The starting design was a 64-residue minibinder with three helices, set against a family 6 carbohydrate binding module from Flavobacteriaceae. It reached the target largely through the loop after its first helix and the tail after its third. All structures and binding changes described here were computed by structure prediction, and none was measured in the laboratory.

Target sequence: MKFIITLFLSLFLFSCQQKENKETPQTSVDNAEPVLAPENKNEEETKENKQIEDTIVMSFKNEKGLYAAEGSIDSIHSKVYVKFKNEDLGKLTAKIITTTGKGNIRFNQVIYPDKSSDGPFGMDLKIDLNQKGNHILVIGHSLMADNPYWGKFKVELENK

Starting binder sequence: MSLAEFVREAFKERYPNDMLSTSREEAKLYQKLFVEVARDLGITDKAEIKALWEELFDFPFYLQ

A model of the two together, with the target as the first chain:
Amino acid sequence: MKFIITLFLSLFLFSCQQKENKETPQTSVDNAEPVLAPENKNEEETKENKQIEDTIVMSFKNEKGLYAAEGSIDSIHSKVYVKFKNEDLGKLTAKIITTTGKGNIRFNQVIYPDKSSDGPFGMDLKIDLNQKGNHILVIGHSLMADNPYWGKFKVELENK
Amino acid sequence: MSLAEFVREAFKERYPNDMLSTSREEAKLYQKLFVEVARDLGITDKAEIKALWEELFDFPFYLQ
Repeated sequence: MKFIITLFLSLFLFSCQQKENKETPQTSVDNAEPVLAPENKNEEETKENKQIEDTIVMSFKNEKGLYAAEGSIDSIHSKVYVKFKNEDLGKLTAKIITTTGKGNIRFNQVIYPDKSSDGPFGMDLKIDLNQKGNHILVIGHSLMADNPYWGKFKVELENK
Repeated sequence: MSLAEFVREAFKERYPNDMLSTSREEAKLYQKLFVEVARDLGITDKAEIKALWEELFDFPFYLQ
């Protein structure tokens, strides 16, 4: 006997904020599209870690010895998988960095080379690396909290 | 809506405050509350509740 179900649905539809995007045609001459045109991919083989679809493979360390990449999370790609392979045991620290420094976004789990997993963590993660091999960090949202973060972020990993 | 999603929505209705866990121990507290909600909906088998949790969340169900 569980008839509390009906109340449940009525709240669900209220969260839509439509922003009917008032794209007023007059100002559509945005030319100056983001002056920040993607100068970031200097292409000259600067050895950058990139997100392709929902995955970032961390292959290159930067000048500070960190694996770093820019990522994006949104309703179509609501999880981002950060893959790295460690060849030495040690400790891993990882951070998600957003413009606001907060929000519903976190490391949901780490998946170890033996396929076991642990989590959740926050926007910072510290774990021991007791297995060599491929690891996956899953970035996503808590489904027990509201207001998922959407948009760009940076992720940094340091093994040691 | 799947059964797992239905249980999650019932949980959020009962506990409307944001509950962003950032550690395994916090997650276990929320898992205990999830079990209570599932049981109130008539789902009492522990293996079934674990499967529902793990269908929704991308980290393990740690209780028992």

At one side of the site, binder Arg8, Phe11, Trp53 and Phe57 gathered around target Leu143 and Met144, while binder Lys12 formed a salt bridge with target Asp146. In the binder's first loop, Leu20 lay against target Arg106 and Ser142. At the other side, binder Arg24, Phe59 and Tyr62 met the target stretch from Asp118 to Pro120. Throughout, any residue numbered above 64 belongs to the target, and all replacements are in the binder.

The first mutant, Glu13Trp, left predicted affinity essentially unchanged. Neither the glutamate nor the tryptophan at this helix 1 position kept a steady contact with the target, so the large aromatic ring apparently had nothing to bury against. The starting design remained the running best.

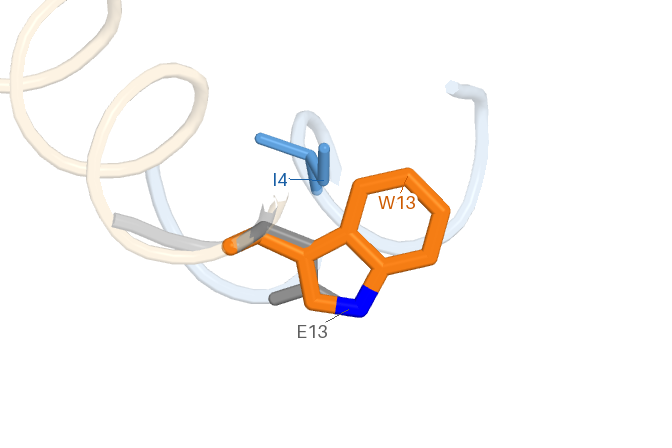
Glu13Trp near target Ile4, with the old binder laid onto the new pose, the old side chain in gray, the new one in orange and the target residue in blue. Each close-up shows one of several predicted models, with close polar atoms joined by dashes; a bond that most other predictions lack is treated as absent in the text.

Met19Gln/Ser21Pro/Asp58Gly increased predicted affinity and became the running best. In the first loop, Gln19 lost the backbone hydrogen bond that methionine had made with Met144. Pro21 gave up serine's side-chain hydrogen bond to Arg106, but kept the backbone one and settled against Pro120. In the tail, Asp58 had formed a salt bridge with Lys79 and hydrogen bonds with Asn108 and Gln109, whereas glycine only grazed Asn108 and His141.

The binder also shifted, bringing its Arg8 onto Met144 and into a salt bridge with Asp146, and its Leu56 backbone into a hydrogen bond with Ser142. A stiffer loop and a less bulky tail may have allowed a better fit, although no single replacement can be credited.

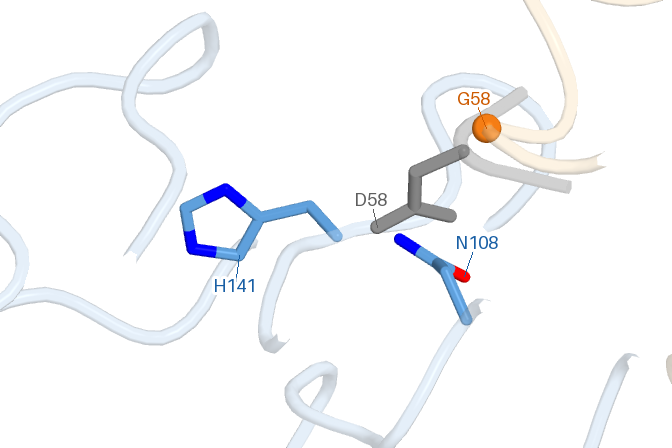
Asp58Gly beside target Asn108 and His141, with the old binder laid onto the new pose.

Adding Phe57Trp gave what was expected to be a stronger binder, and it was carried forward. This helix 3 residue rested on Met144 both before and after. Its backbone hydrogen bond to Arg106 dropped out in this model, as did the salt bridge from binder Lys12 to Asp146. The broader indole ring plausibly covered the flexible, nonpolar methionine side chain well enough to outweigh those losses.

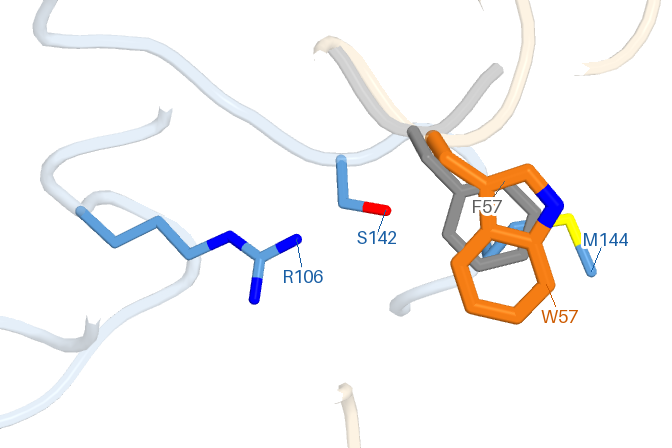
Phe57Trp with target Arg106, Ser142 and Met144.

With Trp53Tyr/Phe59Tyr, predicted affinity increased again, and both tyrosines joined the running best. Position 53, in helix 3, by now had no lasting contact with either side chain. In the tail, Tyr59 lay against Asn108 and Pro120 just as phenylalanine had. A ring bearing a hydroxyl may suit this partly polar patch, but the contacts did not explain the gain or show which replacement produced it.

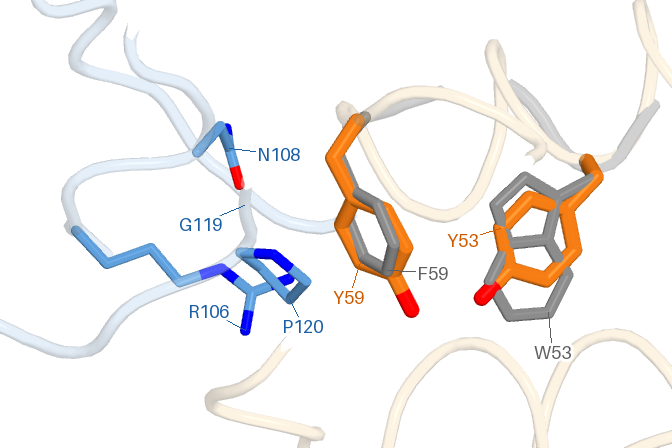
Trp53Tyr/Phe59Tyr with target Arg106, Asn108, Gly119 and Pro120.

Leu20Ala/Gly58Ala decreased predicted affinity sharply and was not kept. In the running best, Leu20 nestled among Arg106, Ser142, Met144 and Ala145, while the short alanine reached only Ser142. Ala58 gained a backbone hydrogen bond to Gln109, but the backbone link between binder Leu56 and Met144 disappeared. An underfilled space at position 20 is a likely cause, though the added methyl at 58 may have contributed.

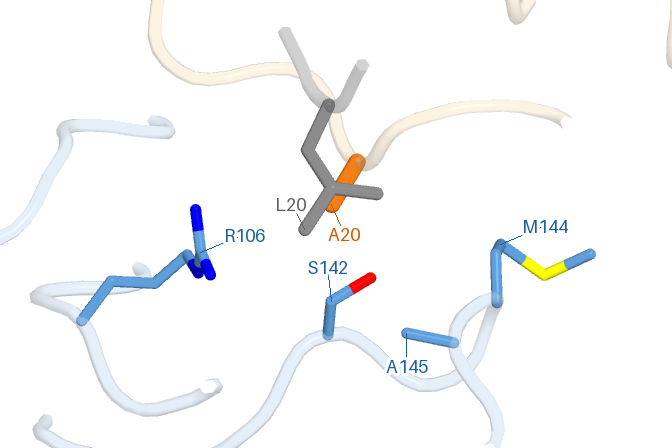
Leu20Ala with target Arg106, Ser142, Met144 and Ala145.

The mutant Arg24Lys/Gln31Gly, altered in helix 2, was expected to be a stronger binder and became the running best. Arg24 had formed a salt bridge with Asp118, and lysine instead hydrogen bonded to the backbone of Ser117. Position 31 stayed clear of the target. Elsewhere, binder Gly58 gained a backbone hydrogen bond to Asn108, and binder Tyr62 came to rest on Ser117. The benefit may have come from this closer seating of the tail, but the two replacements were not tested apart.

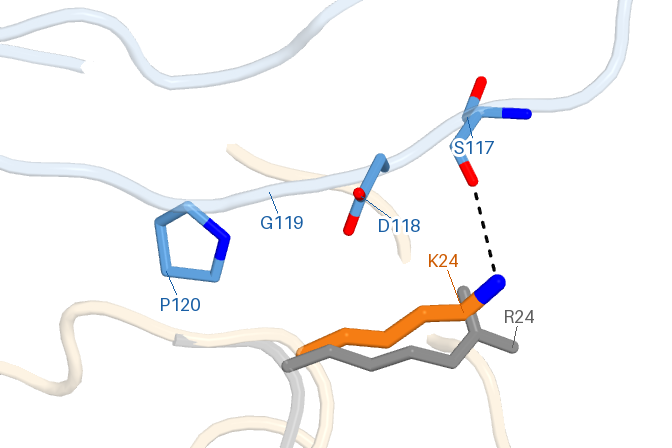
Arg24Lys with target Ser117, Asp118, Gly119 and Pro120.

For Leu20Phe/Pro60Arg, predicted affinity decreased greatly, so the running best stood. Phe20 reached Asn104 but no longer touched Met144. In the tail, Arg60 traded proline's contact with Gln109 for a hydrogen bond to the Ser117 backbone, while binder Lys24 lost its own bond there. Binder Pro21 and Ser23 also let go of Pro120, which suggests that the first loop had been displaced.

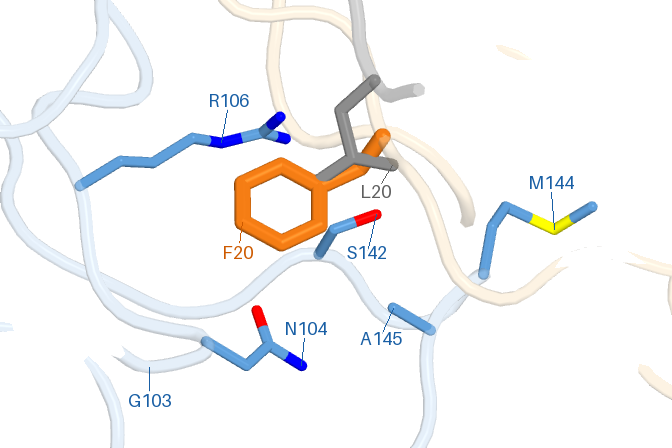
Leu20Phe with target Asn104, Arg106, Ser142, Met144 and Ala145.

Leu20Phe/Tyr30Pro was expected to be a far weaker binder and was set aside. It could not be placed reliably on the target, so there were no new contacts to interpret. Binder Tyr30 had not been part of the interface, but it sat in helix 2, where proline cannot donate the usual backbone hydrogen bond. A distorted helix may have compounded the change at position 20.

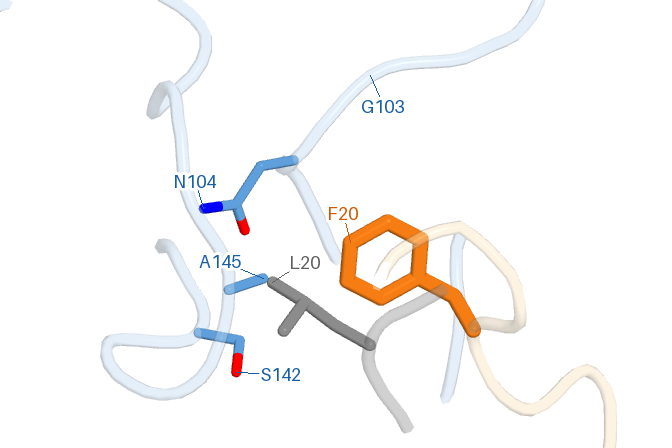
Leu20Phe with target Gly103, Asn104, Ser142 and Ala145, the old binder laid onto the new pose.

Leu20Phe alone also brought a large decrease in predicted affinity and was dropped. The ring retained Arg106, Ser142 and Ala145 as neighbors and added Asn104 and Ile105, but left Met144. Hydrogen bonds vanished across the interface, from binder Ser23 to Pro120, Lys24 to Ser117 and Leu56 to Met144. Binder Asp18 bonded to the backbone of Asp146, bringing like charges close together. This replacement was enough to do the damage, probably because a flat, rigid ring could not sit where branched leucine had without moving its surroundings.

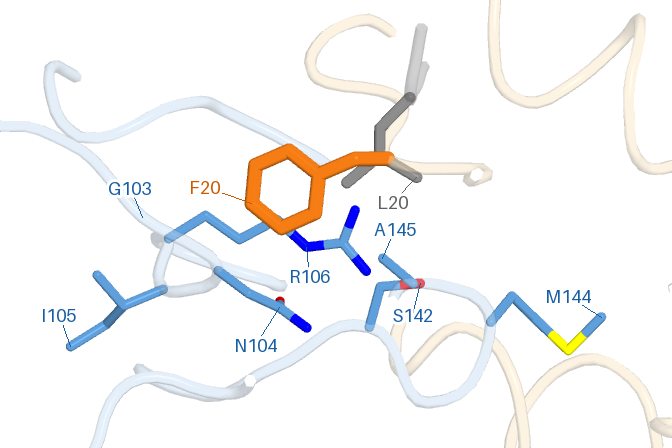
Leu20Phe with target Asn104, Ile105, Arg106, Ser142, Met144 and Ala145.

Next came Leu20Arg/Leu56Trp, which was expected to bind much more weakly and was not retained. No trustworthy arrangement of the complex emerged. Arginine at 20 would put a positive charge beside Arg106. Leu56, in helix 3, had touched Met144 while its backbone bonded to Ser142, Leu143 and Met144, and a bulky tryptophan might prevent so close an approach. Either could account for the result.

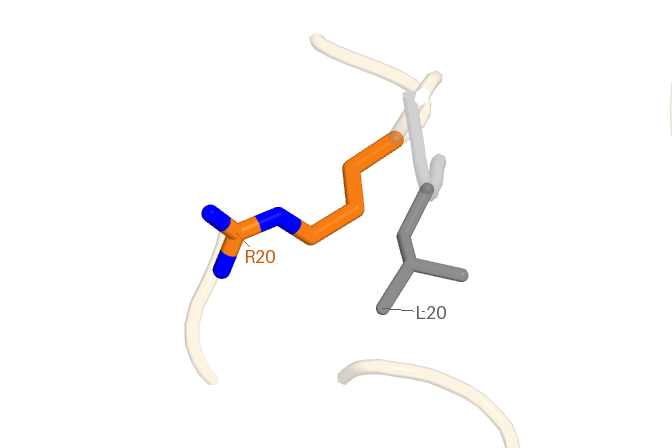
Leu20Arg, with the old binder laid onto the new pose.

Phe11Tyr/Leu20Asn/Tyr62Gln decreased predicted affinity steeply, leaving the running best in place. Tyr11, in helix 1, preserved the contact with Met144. Asn20 hydrogen bonded to Arg106 and touched Ser142, but lost Met144 and Ala145. In the tail, Gln62 kept the hydrogen bond to the Gly119 backbone without tyrosine's packing against Ser117 and Gly119. New polar contacts, including a salt bridge from binder Lys24 to Asp118, apparently could not repay the lost packing and backbone bonds.

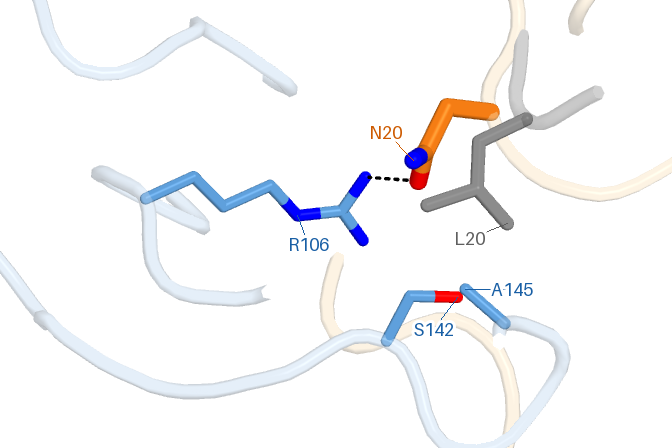
Leu20Asn with target Arg106, Ser142 and Ala145, the old binder laid onto the new pose.

The mutant Pro21Val/Tyr59Glu/Tyr62Arg was predicted to be a much weaker binder and was discarded. Val21 kept the backbone bond to Arg106 but lost proline's contact with Pro120. Glu59 formed a salt bridge with Arg106, and Arg62 formed one with Asp118, in place of much of the tyrosines' packing. The binder shifted, and its Leu20 came away from Ser142 and Met144. Exposed salt bridges often add little, since the charges must shed water to pair, and here they seem to have been poor substitutes for the rings.

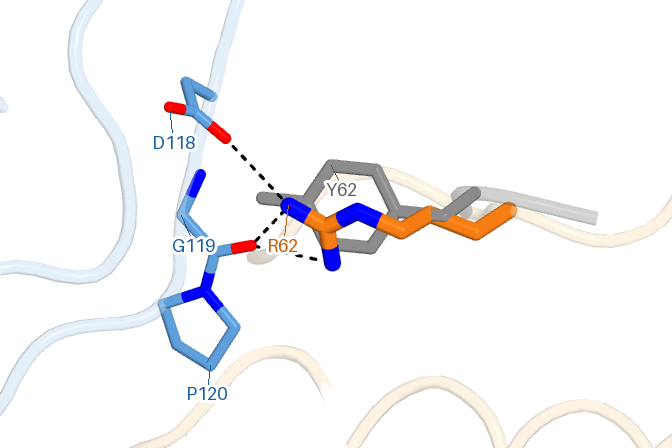
Tyr62Arg with target Asp118, Gly119 and Pro120, the old binder laid onto the new pose.

Leu20Phe/Ala51Arg decreased predicted affinity and was not adopted. Phe20 again exchanged Met144 for Asn104 and Ile105, with the same hydrogen bonds lost as in the single mutant. Position 51, in helix 3, did not engage the target as either alanine or arginine. The decrease was milder than with Leu20Phe alone, for reasons the contacts did not reveal.

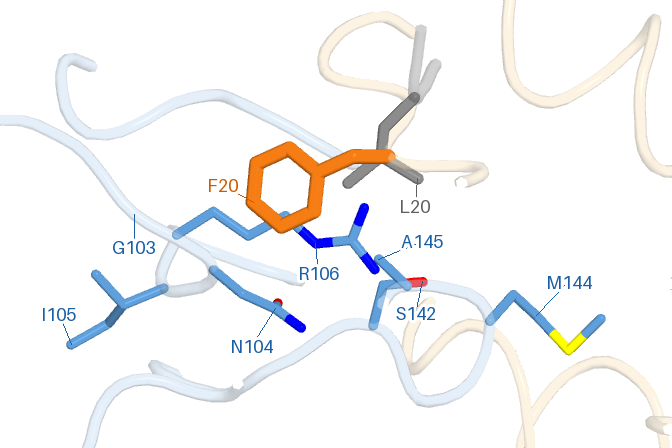
Leu20Phe among target Asn104, Ile105, Arg106, Ser142, Met144 and Ala145.

Trp57Met/Tyr59Met was expected to be a weaker binder, so both aromatic residues stayed. Met57 kept the Met144 contact and the backbone bond to Arg106, which Trp57 was again making in the running best. Met59 still touched Asn108 and Pro120, but lacked tyrosine's contact with Arg106. Met144 also lost its packing with binder Leu20 and its backbone bond with binder Leu56. Flexible methionines probably supported the interface less firmly than broad, rigid rings.

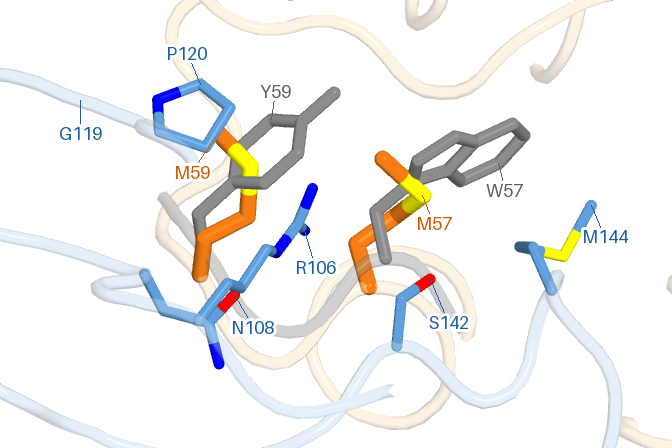
Trp57Met/Tyr59Met with target Arg106, Asn108, Pro120 and Met144.

With Asp18Ile/Leu20Phe, predicted affinity fell a long way, and neither replacement was kept. Asp18, in the first loop, had made no stable contact, and isoleucine merely brushed Met144. Phe20 once more missed Met144, while binder Pro21 lost its bond to Arg106 and binder Thr22 left Phe121. Since removing the charge at 18 did not rescue the phenylalanine, poor fit is a likelier explanation for its effect than repulsion from Asp146.

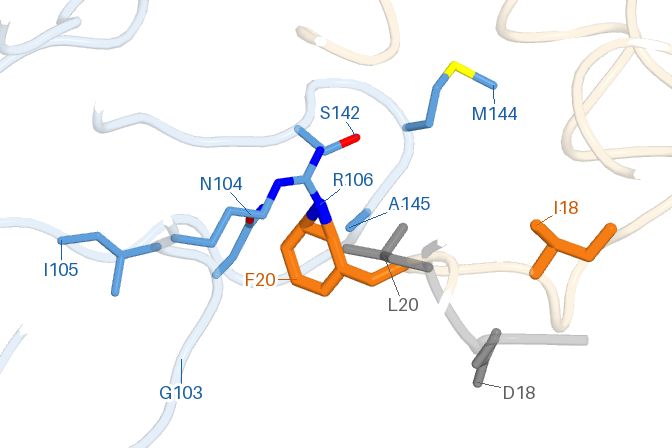
Asp18Ile/Leu20Phe with target Asn104, Arg106, Ser142, Met144 and Ala145.

Trp57Asp/Tyr59Ile produced a large decrease in predicted affinity and was left behind. Asp57 still touched Met144, and added a salt bridge with Arg106 and a hydrogen bond to Ser142. Ile59 held on to Asn108 and Pro120 but not Arg106. The binder moved, and its Arg8, Lys12 and Leu20 each lost a contact with Met144. A small charged group was presumably a poor neighbor for that methionine, although the isoleucine may share responsibility.

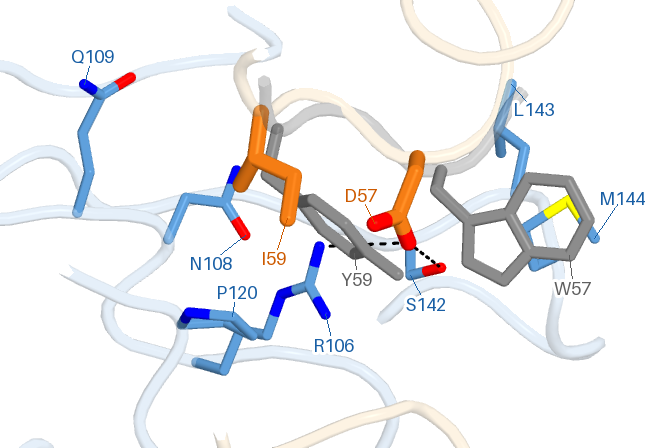
Trp57Asp/Tyr59Ile with target Arg106, Asn108, Pro120, Ser142 and Met144, the old binder laid onto the new pose.

Phe11Val/Trp57Gln/Gly58Asn was expected to be a far weaker binder and did not displace the running best. Its position on the target was too uncertain to assign contacts. Binder Phe11 and Trp57 had both lain against Met144, and the Gly58 backbone had bonded to Asn108. Removing both rings while adding a side chain at 58 plausibly undid that packing, though the effects cannot be separated.

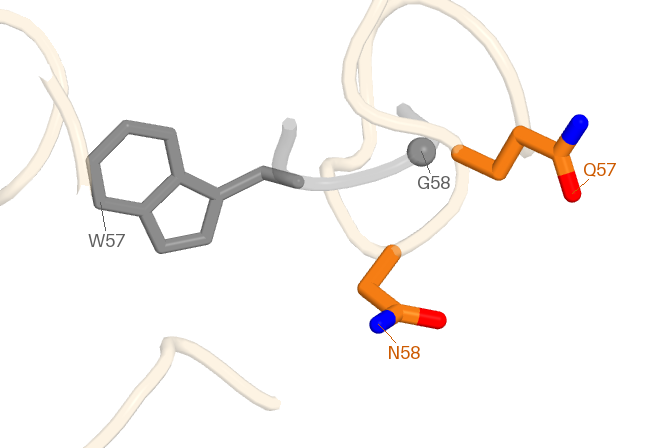
Trp57Gln/Gly58Asn, with the old binder laid onto the new pose.

The best design overall carried Met19Gln/Ser21Pro/Arg24Lys/Gln31Gly/Trp53Tyr/Phe57Trp/Asp58Gly/Phe59Tyr. Its predicted affinity was far higher than that of the starting design, and its interface was modelled with confidence.

Final binder sequence: MSLAEFVREAFKERYPNDQLPTSKEEAKLYGKLFVEVARDLGITDKAEIKALYEELWGYPFYLQ

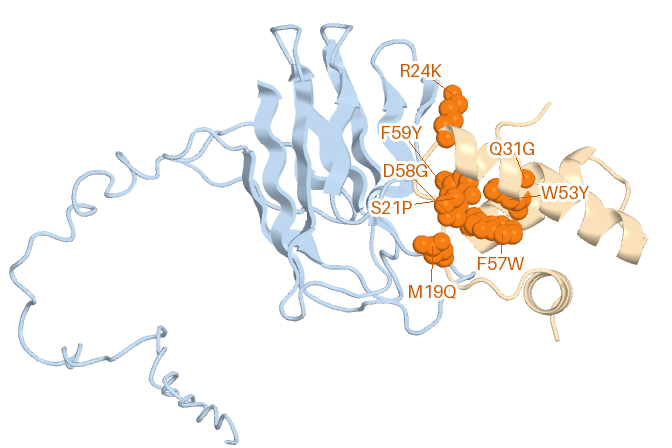
The whole final complex, with the target in pale blue, the binder in pale orange and the side chains that differ from the start as orange spheres.

For this target, the predictions favored a binder that enclosed Met144, here with Arg8, Phe11, Lys12, Leu20, Leu56 and Trp57, while Arg8 also paired with Asp146. The clearest preferences, each supported by a single replacement, were for branched, aliphatic leucine at 20 and a large tryptophan ring at 57. Evidence from combined replacements favored proline at 21 and tyrosine at 59 against Pro120, glycine at 58 beside Asn108, and lysine at 24 and tyrosine at 62 near Ser117. Hydrogen bonds from the binder's backbone at 21, 23 and 56 to 58 tied these patches to the target.

The predictions disfavored every mutant that replaced Leu20, whether with a smaller, aromatic, polar or charged residue. They also went against mutants that traded the rings at 57, 59 or 62 for flexible or charged side chains, even when new salt bridges formed, and they gave no reward for a tryptophan at 13, away from the interface. Close packing around Met144 and Pro120, with the backbone hydrogen bonds intact, was a better guide to predicted affinity than charge pairing.